# Side-chain substitutions in a minibinder against an NTF2 family protein

The target is a nuclear transport factor 2 (NTF2) family protein from Gammaproteobacteria.

Target sequence: MADDIYQIQKLLYLYCEHLDRGDFEGMARLFANACLVTPGDNPDVLDDPAAIVAMYQAYTRIYPHTGTPGTKHTVSNPIIDISADGLSAVCRSYIVVFQGIEDFPLQPVVAGRNLDRFEKVDGQWRYSEREIVSEHFGNLSRHMLQPFGPDSIERGN

Starting binder: MRKVKVSEEEYEIQREASEEVAELFEEPGSVEELLEKLRRVKEEVLKKYGEPGVKALEAFKQAVNFV

Predicted complex (target, then binder):
């Protein structure tokens, strides 16, 4: 039980660490047997690691000096419930993304919740689903790419 | 991510559209308020920038959750 709780918490932390390193492939591997979903009537569903990488690469600005987005993804208030058979779990948590870069003081840029599902296979916990519920945002202009305009085109002939 | 070469006219259209959409990234607020604003703005973006602008707006809506 205590080892299970930490293994699940570690998955939450690895997600944050991978994103803050700009390691979208490492982050996507956490969901090799899972999907990322969004809430609502027309949810996005990313059920393939390559699709997850492509989504984050298309929309996340990486600063060449550091090779990172200049963010700190933080998890707080995890509430973890493990099933009676010990082979599945759910977690509700808050996430706040902070960003600090040159001429952009450290500030929160997103706050929301993650609704997570896990399964234990061969003694190891892994994601089976993450529902991402963004609720509030600050200034995203230094974090987000636009997959159109000057971020994606250049003048030709 | 490779950039696509476009004509000078297409470049300027997309540049102007990208600047208008980028203002949405600067304004803090709730995601619910942002989605309502995007719905209202879509008709204006189509009229002013055409399909490239609408495509940009739809991509922004998709990206809000994958931060």
């Amino acid at each position: 039980m205590a080892d299970d709780i930490y293994q699940i918490q570690k998955l939450l932390y690895l997600y944050c660490e991978h994103l803050d390193r700009g390691d979208f492939e490492g982050m996507a591997r956490l969901f090799a047997n899972a999907c990322l979903v969004t809430p609502g009537d027309n949810p996005d569903v990313l059920d393939d690691p390559a699709a997850i990488v492509a989504m984050y690469q298309a929309y996340t600005r990486i600063y060449p000096h550091t090779g990172t987005p200049g963010t700190k993804h933080t998890v707080s208030n995890p509430i973890i419930d493990i099933s009676a058979d010990g082979l599945s779990a759910v977690c509700r948590s808050y996430i706040v993304v902070f960003q600090g870069i040159e001429d952009f003081p450290l500030q929160p840029v997103v706050a929301g919740r993650n609704l997570d599902r896990f399964e234990k296979v061969d003694g190891q916990w892994r994601y089976s689903e993450r529902e991402i519920v963004s609720e509030h945002f600050g200034n995203l202009s230094r974090h987000m790419l636009q997959p159109f305009g000057p971020d994606s085109i250049e003048r030709g002939n | 991510m490779r950039k696509v070469k476009v004509s000078e006219e297409e470049y300027e259209i997309q540049r102007e559209a990208s600047e208008e959409v980028a203002e949405l990234f600067e304004e803090p607020g709730s995601v619910e308020e942002l989605l309502e604003k995007l719905r209202r703005v879509k008709e204006e973006v189509l009229k002013k920038y055409g399909e490239p602008g609408v495509k940009a707006l739809e991509a922004f809506k998709q990206a809000v959750n994958f931060v």

The site follows the target's C-terminal stretch, from I132 to G156, and includes a neighboring pocket lined by L36, T38, D44, L46, M55 and Y56. The 67-residue binder meets it with a short strand and three helices.

All structures and outcomes here come from computer prediction, with no experiment behind them. Each variant is built on and compared with the template, the best design so far. Substitutions are always in the binder, and target residues are identified as such.

## 1. S30M/F66W

Predicted engagement of the target wanes. W66 keeps the pocket contacts of F66 and adds target V37 and a backbone hydrogen bond to target Y56, while M30 rests on target H136. Helix 1, however, loses its hydrogen bonds to target Q146 and G149. The added bulk may shift the binder, though neither substitution is tested alone.

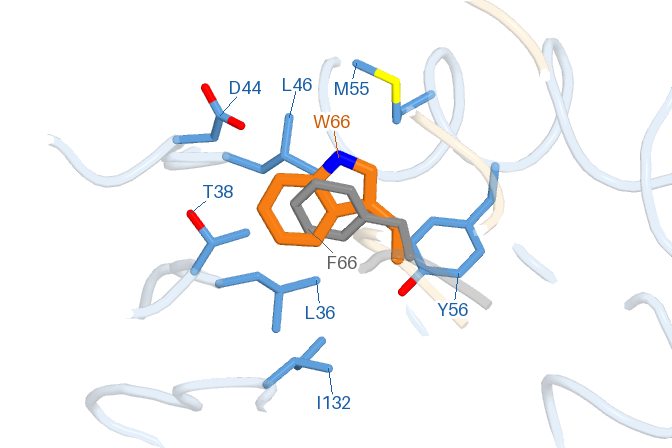
F66W among target L36, T38, D44, L46, M55, Y56 and I132, with the old side chain gray, the new one orange and target residues blue. Throughout, dashed lines are the polar contacts of just the one model drawn; the discussion ignores those that don't recur across predictions.

## 2. V4I/F25L

The modelled association is favored over the template. I4 preserves backbone pairing with target S152 and E154. L25 keeps its hold on target L140 and S141 and also reaches target M144, as does binder V67. Flexible leucine may fit beside that methionine better than a flat ring. Both substitutions enter the template.

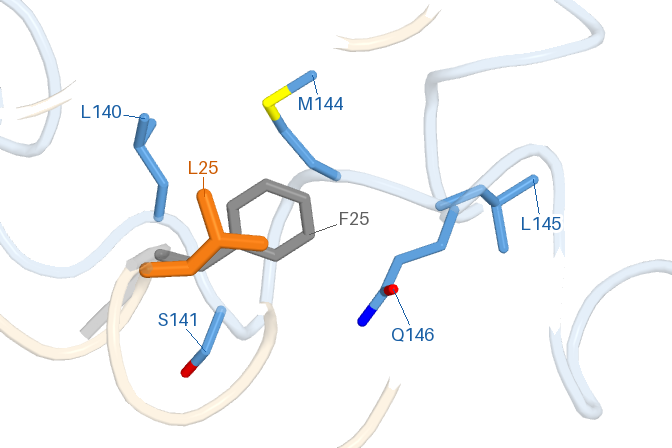
F25L beside target L140, S141, M144, L145 and Q146.

## 3. A17H/S30A/V64M

The complex is expected to be much less stable. No reliable pose emerges, leaving no new contacts to examine. In the template, V64 sits against target F137 and M144, and A17 grazes target F148. Larger side chains could crowd either spot.

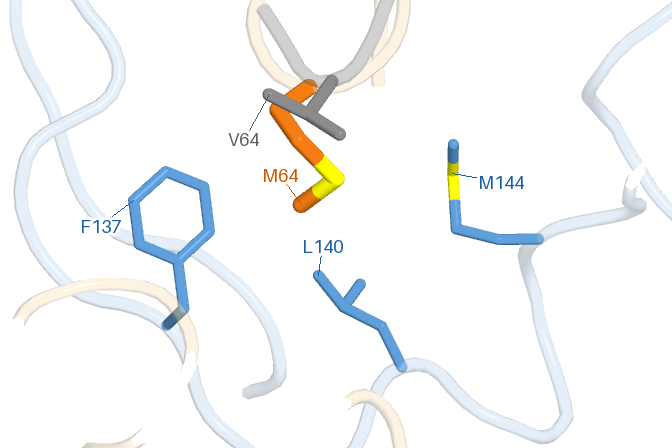
V64M near target F137, L140 and M144.

## 4. R15Y/Q62Y

Relative to the template, predicted affinity is lowered. Y62 merely keeps the contact with target D44, and Y15 adds target G149 to P150. Despite new contacts with target Q146, binder V6 and Q14 leave target I153, and V21 leaves target F148. That lost hydrophobic packing may outweigh the gains.

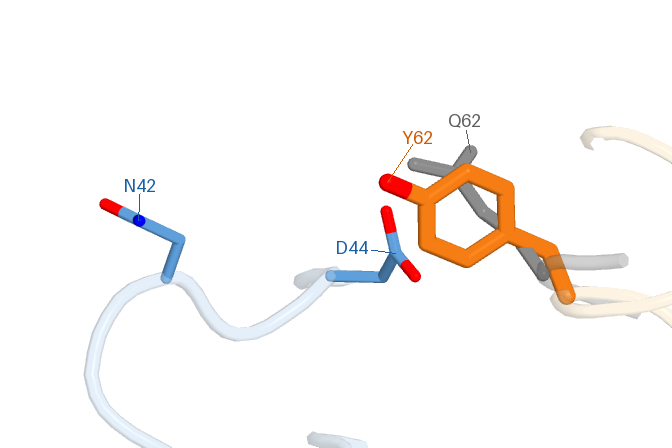
Q62Y beside target N42 and D44.

## 5. S18N/V21A

This variant probably binds far less strongly. Its placement is too uncertain to interpret. Template S18 and V21 both contact target Q146 and F148. Asparagine may be too large at 18, and alanine removes nonpolar surface at 21.

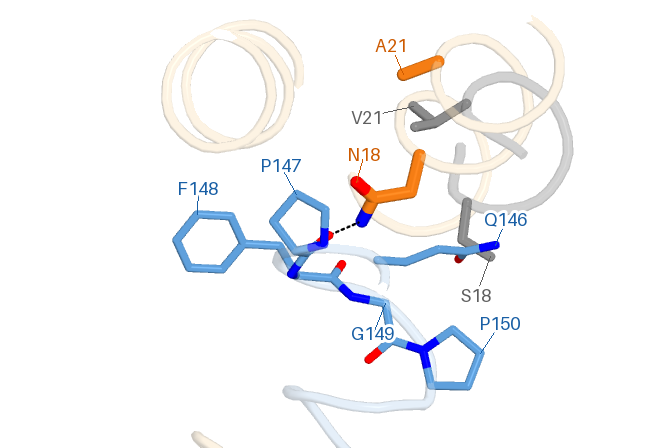
S18N and V21A along target Q146, P147, F148, G149 and P150.

## 6. Y11K/L25V/E27Q/G29E

Computed affinity is greatly diminished versus the template. The variant has no dependable pose. Y11K removes a ring lying across target I153, E154 and R155, and L25V shortens a side chain that reaches target M144. G29E alters a loop whose backbone pairs with target F137. Any of these could be responsible.

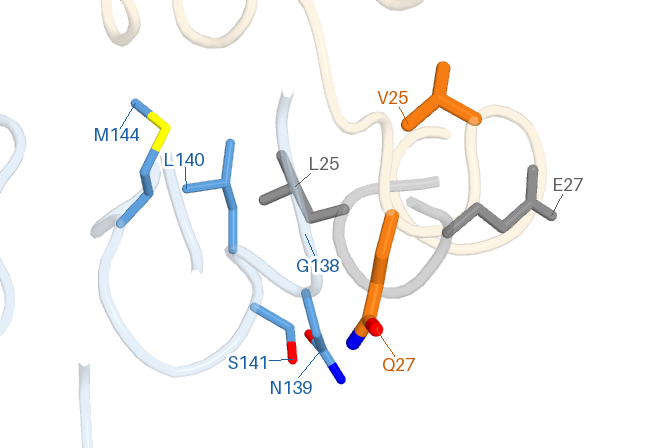
L25V and E27Q near target G138, N139, L140, S141 and M144, with the variant laid onto the template's pose.

## 7. E10F/A22S/G29E

Modelled engagement falls sharply. Again the binder finds no clear placement. E10 and A22 make only marginal contacts, which casts suspicion on G29E, shared with variant 6. Glycine permits backbone angles that glutamate resists, and the loop may need them to pair with target F137.

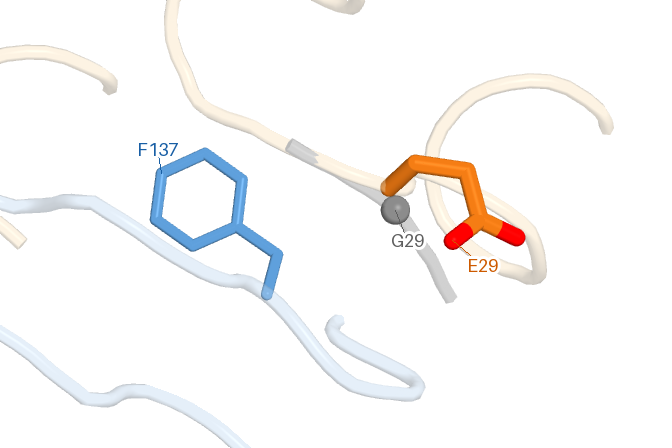
G29E next to target F137.

## 8. V6F/E12A/Q14V

The predicted association is disfavored relative to the template. F6 makes the same contacts as valine. A12 gives up a salt bridge to target R155, and V14 trades a hydrogen bond to target G149 and packing on I153 for contact with F148. Binder K3 also loses its hydrogen bond to target P150. These losses plausibly add up.

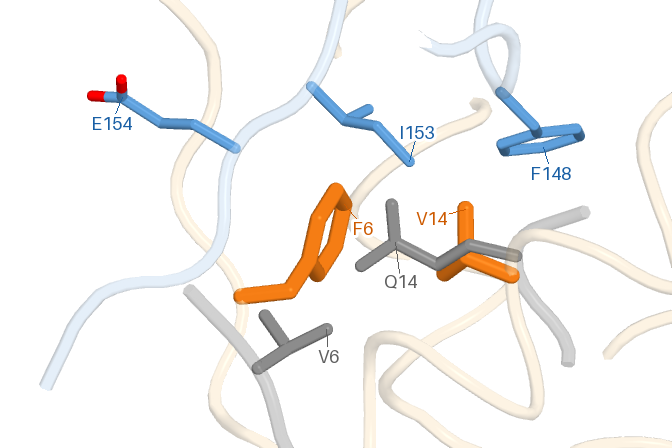
V6F and Q14V near target F148, I153 and E154, with the old binder laid onto the new pose.

## 9. Y11W/Q14S/F60Y

With these substitutions, the complex is predicted to be much less stable. Y60 keeps its packing and gains a hydrogen bond to the backbone of target L145. W11 loses target E154, and S14, like V14, touches target F148 but leaves G149 and I153. Short side chains may underfill position 14, although the contacts do not explain so large a drop.

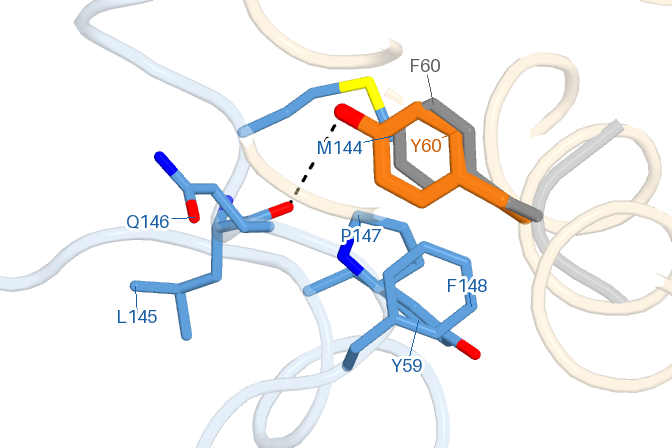
F60Y among target Y59, M144, L145, Q146, P147 and F148.

## 10. S18A/E26D/Q62Y

Expected affinity is lowered substantially. No trustworthy pose results. S18A removes a hydroxyl near target Q146 and F148, and E26D shortens the side chain resting on target N139. Q62Y still allowed a pose in variant 4, so it is unlikely to be the whole explanation.

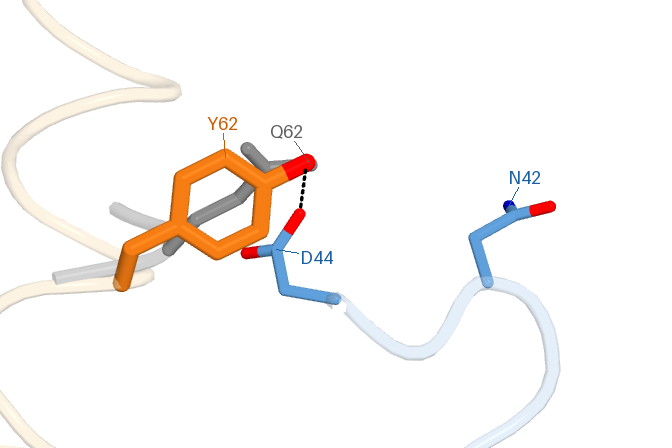
Q62Y near target N42 and D44.

## 11. V31H/A59D/N65Q

The model suggests that this variant binds more strongly. H31 retains valine's contacts and adds a hydrogen bond to the backbone of target S134. Q65, a methylene longer than asparagine, stays on target T38 and hydrogen bonds to D44. D59 only brushes target Y59. The new polar bonds seem to outweigh some lost packing by binder F60 and F66. All three substitutions carry forward.

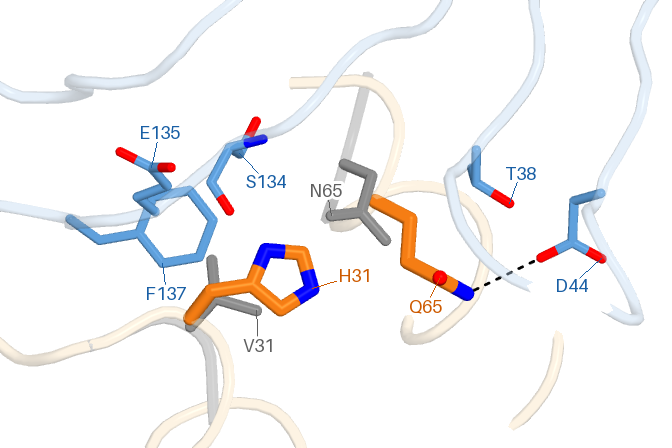
V31H and N65Q with target T38, D44, S134, E135 and F137.

## 12. Q14L/S18G/V21I

Predicted affinity improves over the template. L14 gives up the hydrogen bond to target G149 but spans both F148 and I153, which valine and serine did not. G18 keeps the backbone bond to target Q146, I21 adds target P147, and binder A17 now packs against target F148. Glycine may let the helix approach while larger nonpolar neighbors fill the space around it. This becomes the template.

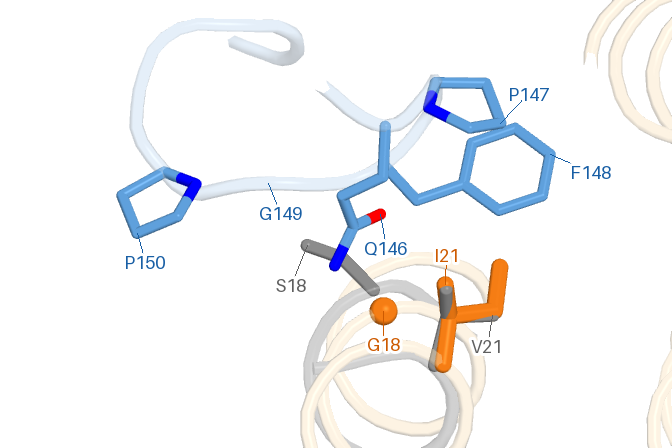
V21I and S18G along target Q146, P147, F148, G149 and P150.

## 13. E26D/A63V

Computed engagement weakens greatly. D26 gains a hydrogen bond to target S141, and V63 adds target M144 to M55 and Y59. Meanwhile G18 loses its bond to target Q146, A17 leaves target F148, and I4 leaves target I153. Branched valine may wedge the partners apart, but E26D, also present in variant 10, is equally suspect.

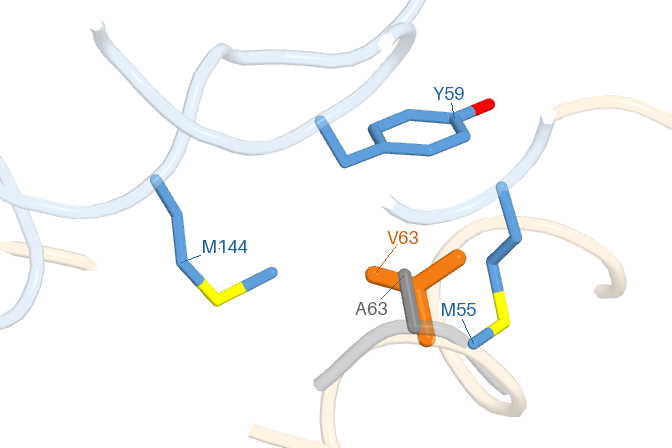
A63V against target M55, Y59 and M144.

## 14. P28V/S30N/L57F

The modelled association is strongly disfavored relative to the template. V28 and N30 contact the target as their predecessors did, while F57 hardly reaches target F148, which leucine packed against. Binder I21, H31 and Q62 also shed packing. Losing proline's rigidity could loosen the loop, but the contacts only partly account for the result.

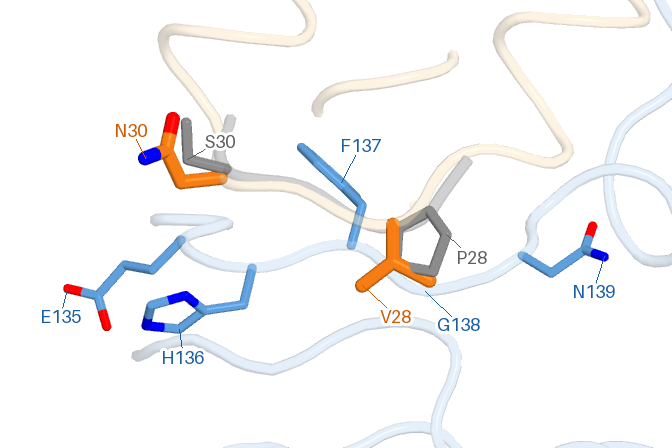
P28V and S30N along target E135, H136, F137, G138 and N139.

## 15. K3R/L34T/F66I/V67P

The complex is expected to be less stable. R3 forms salt bridges with target D151 and E154, and T34 stays on target F137. The smaller I66, however, loses target L36, V37, T38, D44 and L46. P67 swaps target M144 for L140, and binder Q65 loses its bond to target D44. The new charge pairs apparently cannot offset an underfilled pocket.

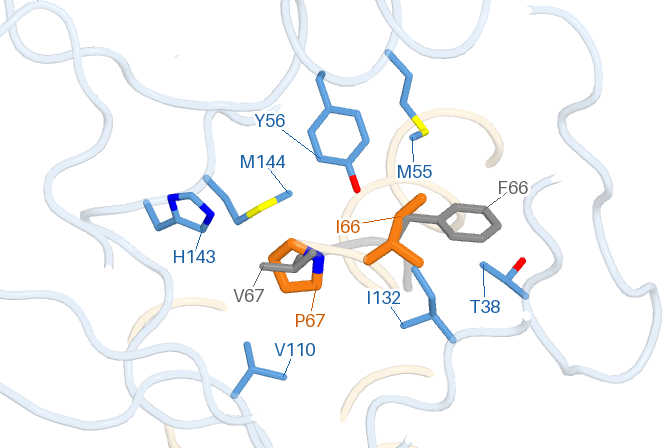
F66I and V67P among target T38, M55, Y56, V110, I132, H143 and M144.

## 16. L34A/L57M/F60L

Predicted affinity is lowered against the template. A34 and M57 still touch target F137 and F148, respectively. L60 keeps target Y59 and P147 but loses M144 and Q146. Although other binder residues pick up contacts there, leucine probably covers this patch less well than an aromatic ring.

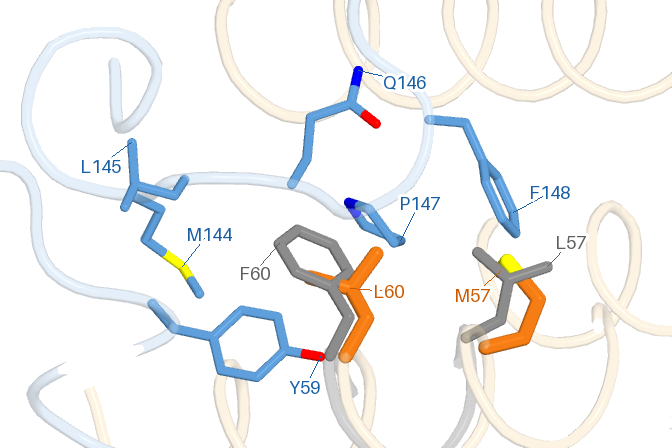
F60L and L57M near target Y59, M144, L145, Q146, P147 and F148.

## 17. R2P/V6A/E12R/S30T

This variant is predicted to bind more strongly. A6 keeps the backbone pairing with target E154 and G156. P2 and T30 remain peripheral, and R12 has no lasting contact. The gains appear elsewhere: binder M1 settles on target Y59 and P147, and R15 hydrogen bonds to the backbone of target F148. Proline may help orient M1, but the cause is not isolated. All four substitutions are kept.

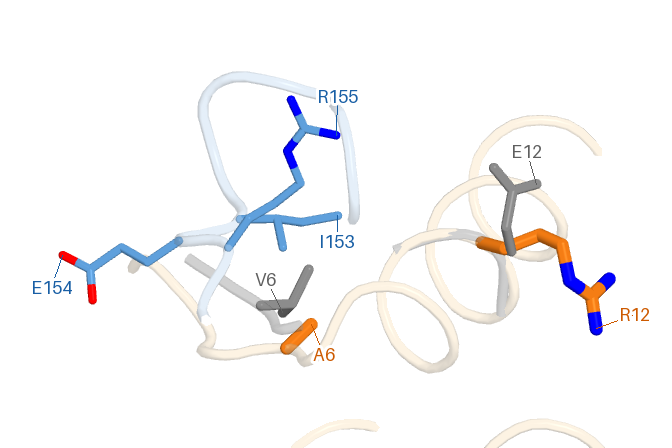
V6A and E12R near target I153, E154 and R155.

## The resulting design

Variant 17 is the best overall, combining the substitutions of variants 2, 11, 12 and 17. It has a confidently modelled interface and is predicted to bind far better than the starting design.

Final binder: MPKIKASEEEYRILREAGEEIAELLEEPGTHEELLEKLRRVKEEVLKKYGEPGVKALEDFKQAVQFV

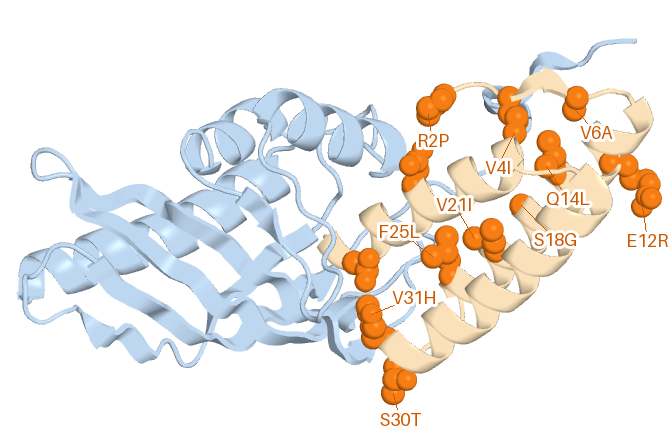
The whole final complex, with the target pale blue, the binder pale orange and side chains that differ from the start as orange spheres.

## What the target wants

The predictions favor a binder that follows the target's C-terminal stretch with backbone hydrogen bonds. Binder positions 4 and 6 pair with target S152, E154 and G156. Positions 18, 25, 29 and 31 pair with target Q146, L140, F137 and E135, respectively.

Around target P147, F148 and I153, they favor nonpolar I4, L14, I21 and L57, with small A17 and G18 between them and Y11 alongside. Binder L25, V64, V67 and aromatic F60 surround target M144, while F66 fills the pocket between target L36 and M55. Polar side chains suit the edges, where H31 bonds to target S134, Q65 to target D44, and E8 to target R155.

The predictions argue against replacing G29 or P28, shortening positions 14, 21 or 26, adding bulk at 17, 63 or 64, placing tyrosine at 62, and exchanging F60 or F66. Because substitutions always came in groups, each of these preferences is an inference. Throughout, a new local contact is a poor guide to predicted affinity unless the rest of the interface holds.